The surface covered by this antibody Fv lay across a helix, the neighbouring strands and loops, and the proline-rich tail of its target, a thioredoxin family protein from an unclassified Rubrivirga. All structures and binding effects described here were computed, and none was measured.

Target: MRLVALLLTLAAPPALAQVEWAPLPAALEAAEAQDRPALVYVQAAWCGPCRRLERETFADPAVQDRLRRFTRARLTVDDRDRQHRVDAWRLSEAEWAAHYGAEATPTLVFLAPDGTVLGRQFGFLPSSGLLPILDTALAAAAPAPPEGETRR

Starting Fv: VH: EVQLVQSGAEVKKPGDSLKISCKGSGYTFTRYFIGWVRQKPGKGLEWMGIISAYDSVTRYSPSSLGQVSISVDKSISTAYLQWSSLKASDTAMYYCARHQRKINQGEFYYLPQYWGQGTLVTVSS VL: QSVLTQPPSVSAAPGQKVTISCSGSNSIIGSQLVSWYQQLPETAPKLLIYENSFRASGIPDRFSGSKSGTSATLGITGLQTGDEADYYCGTWDPSTDSGVFGTGTKVTVL

Numbering is sequential along each chain. Binder residues are marked VH or VL, and the rest belong to the target. Each mutant was built on and compared with the incumbent, the best design up to that point.

## Mutant 1: VH 31 and VL 54

Consider VH R31→Y/VL F54→W, which greatly worsened predicted binding. VH R31, in CDR-H1, had formed a salt bridge with D35 and a hydrogen bond to the A141 backbone, while VL F54, in CDR-L2, had rested against G101 and R120. The mutant could not be placed reliably on the target. Tyrosine cannot replace the positive charge, and tryptophan may have been too bulky, but their effects could not be separated. The starting design stayed.

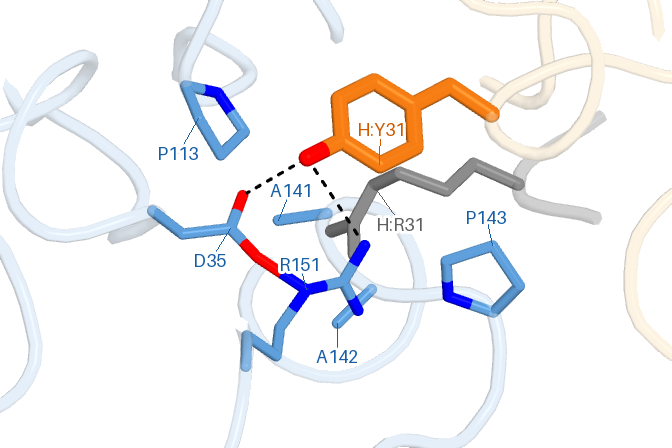
VH R31→Y near target D35, A141 and P143, with the old side chain gray, the new one orange and target residues blue. Only one of the repeated predictions is pictured each time, with dashes for its possible hydrogen bonds; the discussion ignores those that don't recur across predictions.

## Mutant 2: VH 108

With VH F108→H, the Fv was predicted to bind far less readily. This CDR-H3 phenylalanine had lain against T136, A139 and A140 on the target helix, and histidine gave no dependable binding geometry. The small, mostly nonpolar side chains there probably offered a polar imidazole little in return for shedding its water. The change was dropped.

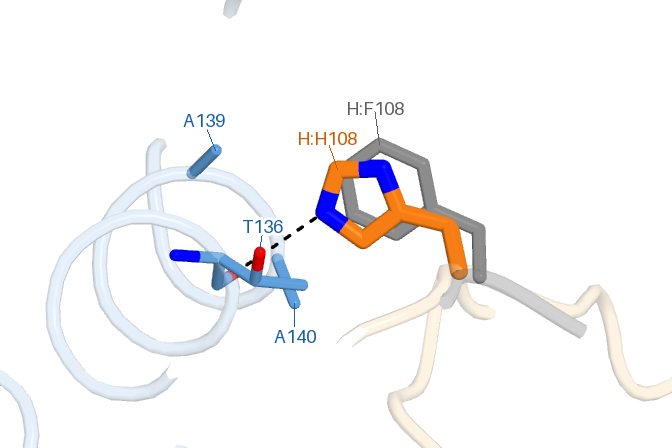
VH F108→H beside target T136, A139 and A140.

## Mutant 3: VH 103 and 108

Bearing VH I103→R/VH F108→Y, the Fv was expected to bind much less strongly. VH I103, in CDR-H3, had nestled against F110, T136 and A137, its backbone hydrogen-bonded to that of L118. No trustworthy complex emerged. Putting a charge into that largely hydrophobic patch was a plausible cause, although the hydroxyl added at VH 108, beside the helix, could also have contributed. Neither change was kept.

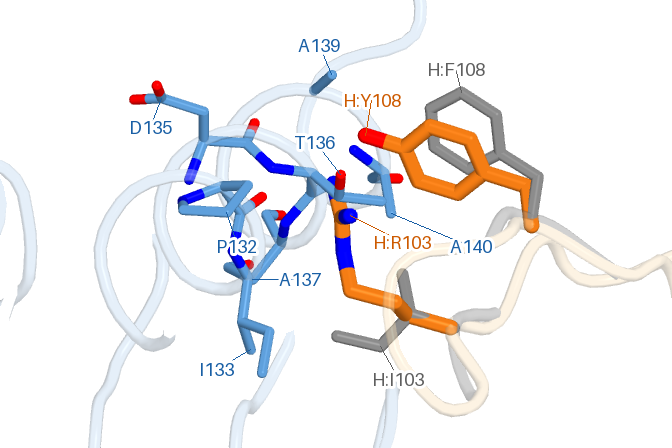
VH I103→R/VH F108→Y laid onto the earlier design's pose, with target I133, T136, A137, A139 and A140.

## Mutant 4: VH 108

Variant VH F108→I came out as affinity-enhancing in the predictions and became the incumbent. Isoleucine still lay against A139 and A140, though the ring's contact with T136 was gone. A shorter contact list hardly explained the gain. Perhaps a compact aliphatic group fitted the alanine-rich helix face more comfortably, while keeping the nonpolar character that histidine lacked.

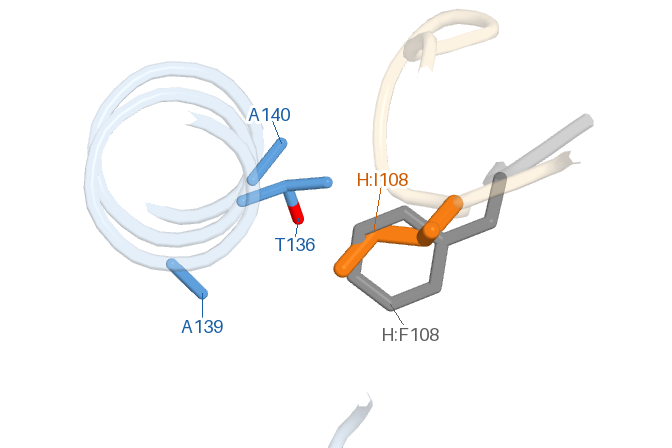
VH F108→I beside target T136, A139 and A140.

## Mutant 5: VH 57 and 100

Take VH V57→L/VH Q100→K, which sharply worsened computed binding. VH V57, in CDR-H2, had made no lasting target contact, and VH Q100, in CDR-H3, had only grazed T116 and L118. The mutant's placement was too uncertain to interpret. Lysine might have brought an unpaired charge to the interface, or leucine might have disturbed its own loop. Both were discarded.

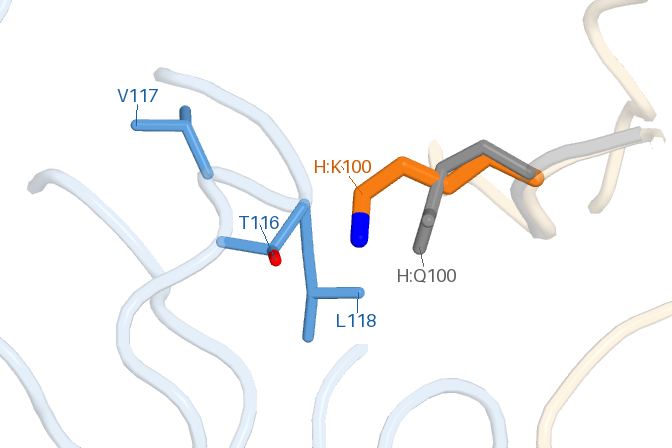
VH Q100→K laid onto the earlier design's pose, with target T116, V117 and L118.

## Mutant 6: VH 58 and VL 97

Given VH T58→A/VL D97→K, the Fv was predicted to bind more readily, and both changes joined VH I108 in the incumbent. VH 58, in CDR-H2, had no consistent target contact before or after. VL D97, in CDR-L3, had none either, but its replacement brushed E147 in the tail. Swapping a negative charge for a positive one near a glutamate could have helped electrostatically. Still, the contact was slight, and neither change was tested alone.

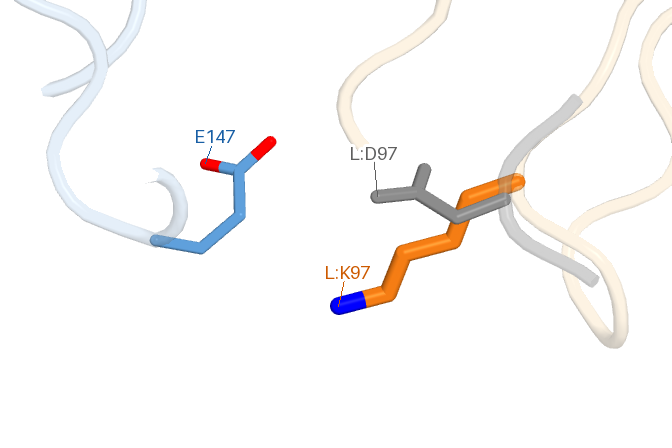
VL D97→K near target E147.

## Mutant 7: VH 103

Carrying VH I103→F, the Fv bound less strongly in the model. Phenylalanine preserved the packing with F110, T136 and A137 and the backbone hydrogen bond with L118. It also pressed against L118 and G119, and VH Q100 settled onto T116. These added contacts did not explain the loss, though the rigid ring may have fitted only with some strain. Isoleucine stayed.

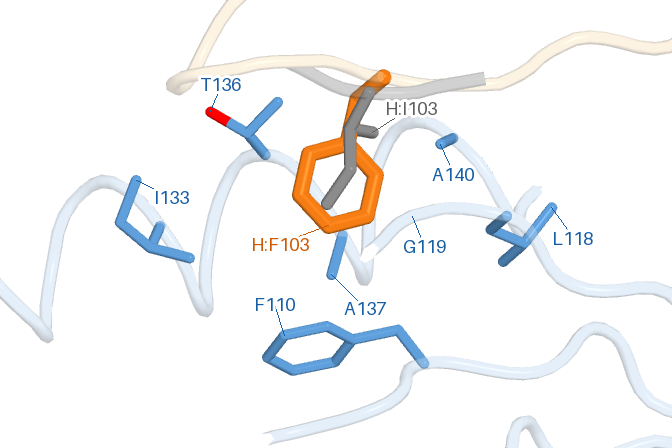
VH I103→F among target F110, L118, G119, T136 and A137.

## Mutant 8: VH 55

Variant VH D55→F was computed to be strongly affinity-lowering. The CDR-H2 aspartate had sat against P145 in the tail, and with phenylalanine there was no convincing bound arrangement. Aromatic rings often stack well on proline, but this site may have needed a small side chain, a negative charge or both. The incumbent stood.

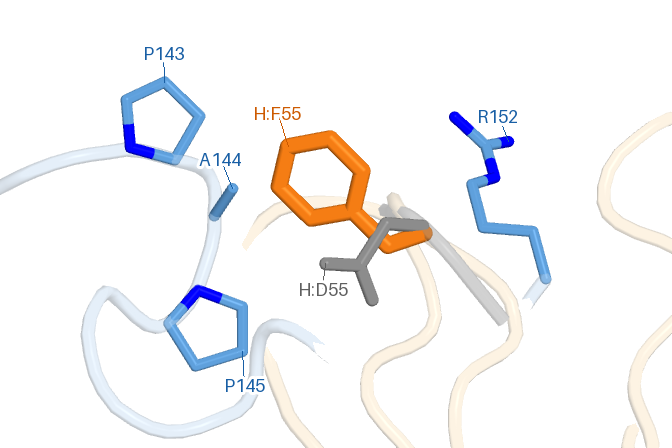
VH D55→F laid onto the earlier design's pose, with target P143, A144, P145 and R152.

## Mutant 9: VH 31

Consider VH R31→N, which weakened predicted binding. The incumbent's arginine formed a salt bridge with D35, whereas asparagine made no persistent contact with the target. Being short and neutral, it presumably lacked both the reach and the charge to engage that carboxylate. It was not carried forward.

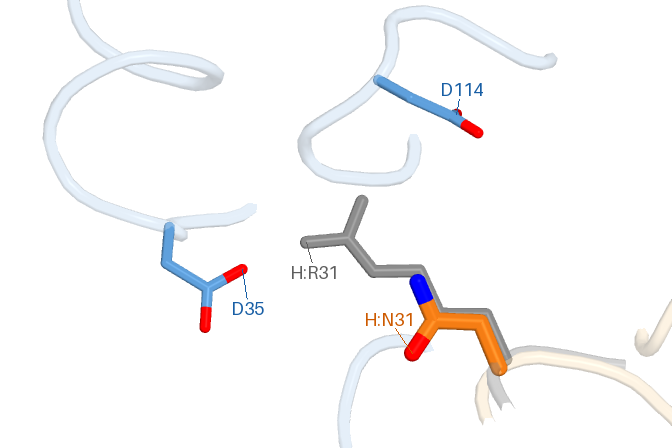
VH R31→N near target D35 and D114.

## Mutant 10: VH 31

With VH R31→K, the Fv was expected to bind about as before. Lysine maintained the salt bridge with D35. Set beside the asparagine result, this suggested that a long, positively charged side chain mattered more than arginine's particular guanidinium group. With no clear gain, the incumbent kept arginine.

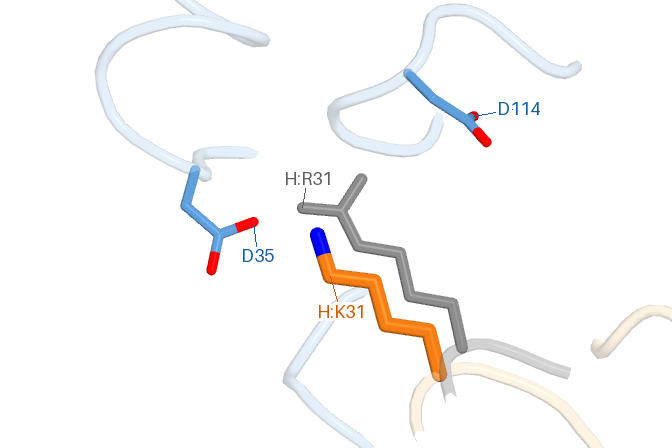
VH R31→K near target D35 and D114.

## Mutant 11: VH 103 and VL 28

Bearing VH I103→F/VL I28→L, the Fv was modelled as binding less strongly. The ring again added packing against L118 and G119 to isoleucine's contacts, while VL 28, in CDR-L1, had no stable target contact with either side chain. The outcome resembled that of VH I103→F alone, so the leucine apparently made little difference. Neither was retained.

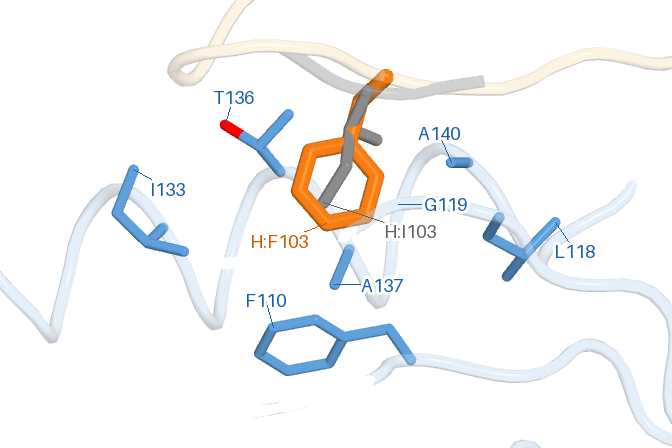
VH I103→F with target F110, L118, G119, T136 and A137.

## Mutant 12: VH 103 and VL 53

Variant VH I103→F/VL S53→K registered as affinity-lowering in the predictions. Phenylalanine made the same contacts as before, and VL 53, in CDR-L2, did not engage the target as serine or lysine. Elsewhere VH R59 came to rest on E147, and VH Q100 on T116. These additions evidently did not offset the cost of the ring, and the incumbent remained.

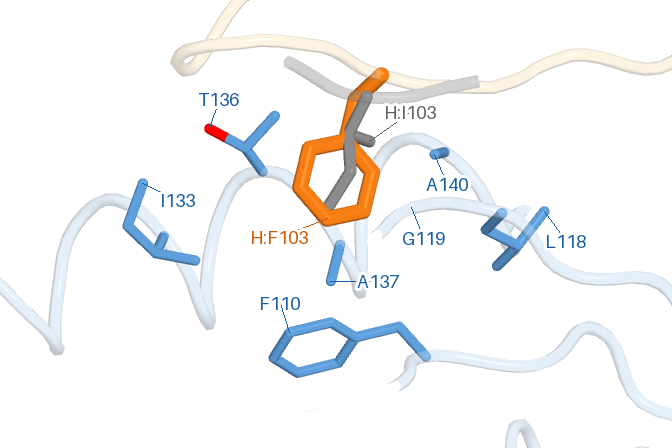
VH I103→F beside target F110, L118, G119, I133 and T136.

## Mutant 13: VH 52

Take VH S52→L, which worsened modelled binding. The CDR-H2 serine had only skimmed P145. Leucine lay against both A144 and P145, but nearby VH Y54 lost its contact with P143. The larger side chain may have shifted the tail away from the tyrosine, trading a useful interaction for poorer ones. Serine was retained.

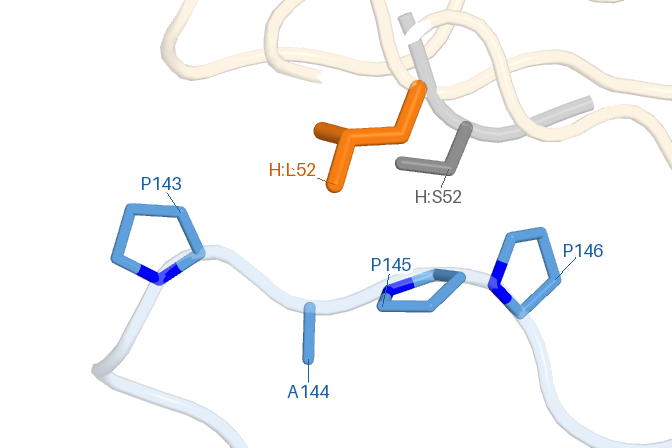
VH S52→L beside target P143, A144, P145 and P146.

## Mutant 14: VH 103

Given VH I103→W, the Fv was predicted to bind far less readily. Isoleucine had fitted between F110 on a strand and T136 and A137 on the helix, but the tryptophan mutant yielded no reliable complex and was set aside. Together with phenylalanine's milder penalty, this suggested a pocket with limited room, where a larger ring cost more.

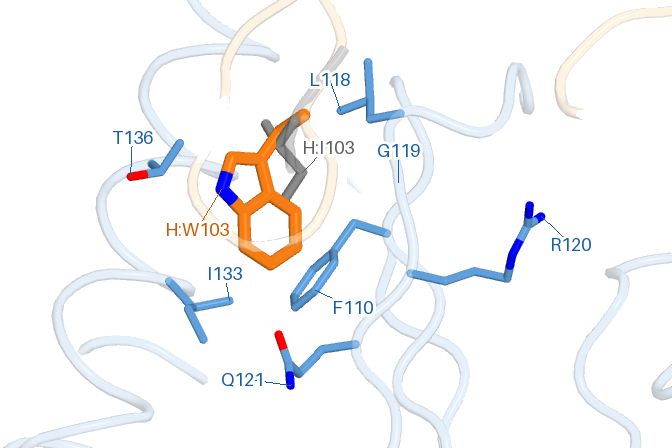
VH I103→W among target F110, L118, G119, R120, I133 and T136.

## Mutant 15: VH 55 and 103

Carrying VH D55→N/VH I103→F, the Fv was computed to bind much less strongly, and the incumbent held. Asparagine still sat against P145, phenylalanine made its usual contacts, and VH Q100 and VH R101 gained packing with T116 and A144, respectively. The loss exceeded that from VH I103→F alone, which pointed to an added cost from VH D55→N. The contacts did not show why, but since asparagine is about the size of aspartate, the missing charge was a reasonable suspect.

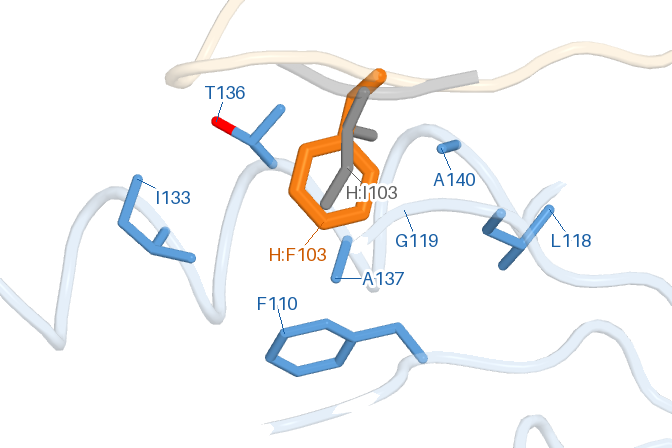
VH I103→F with target F110, L118, G119, T136 and A140.

## The resulting design

The best design overall was mutant 6, carrying VH T58→A/VH F108→I/VL D97→K. Its predicted binding was far better than that of the starting Fv, and its interface was modelled with moderate confidence.

Final Fv: VH: EVQLVQSGAEVKKPGDSLKISCKGSGYTFTRYFIGWVRQKPGKGLEWMGIISAYDSVARYSPSSLGQVSISVDKSISTAYLQWSSLKASDTAMYYCARHQRKINQGEIYYLPQYWGQGTLVTVSS VL: QSVLTQPPSVSAAPGQKVTISCSGSNSIIGSQLVSWYQQLPETAPKLLIYENSFRASGIPDRFSGSKSGTSATLGITGLQTGDEADYYCGTWDPSTKSGVFGTGTKVTVL

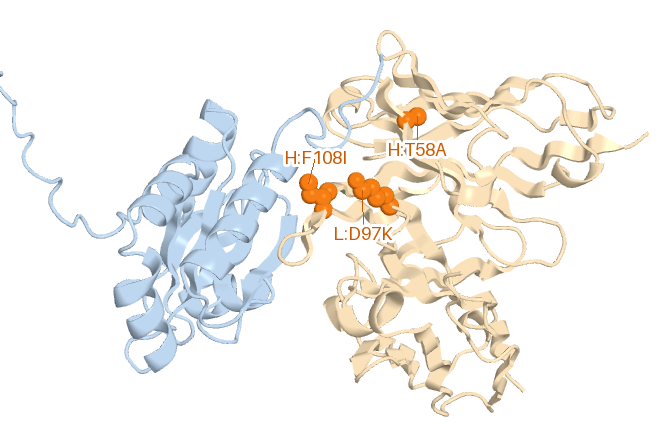
The whole final complex, with the target pale blue, the binder pale orange and the side chains changed by VH T58→A/VH F108→I/VL D97→K as orange spheres.

In this model, CDR-H3 carried the centre of the interface. VH I103 sat against F110, T136 and A137 and paired with the L118 backbone, while VH I108 now reached T136 and E147 as well as A139 and A140. VH Q100 and VH K102 hydrogen-bonded to the V117 backbone, VH R101 to the backbone at the end of the helix, and VH G106 to T136. Around them, VH R31 and VL E51 formed salt bridges with D35 and R120, respectively, VH Y32 hydrogen-bonded to D114, and VL F54 lay against G101 and R120. VH Y54 and VH D55 met the tail prolines. Several of these positions were never varied, so their preferences remained untested.

For this target, the predictions favored compact, branched hydrophobic side chains at VH 103 and VH 108, a long positive one at VH 31, and the small serine at VH 52 and aspartate at VH 55 along the tail. They also favored lysine at VL 97 with alanine at VH 58, tested only as a pair. They went against aromatic rings at VH 103, histidine at VH 108, loss of the charge at VH 31 and extra bulk at VH 52 or VH 55. Positive charges at VH 100 or VH 103, asparagine at VH 55 and tryptophan at VL 54 also looked risky, though each appeared only alongside another change.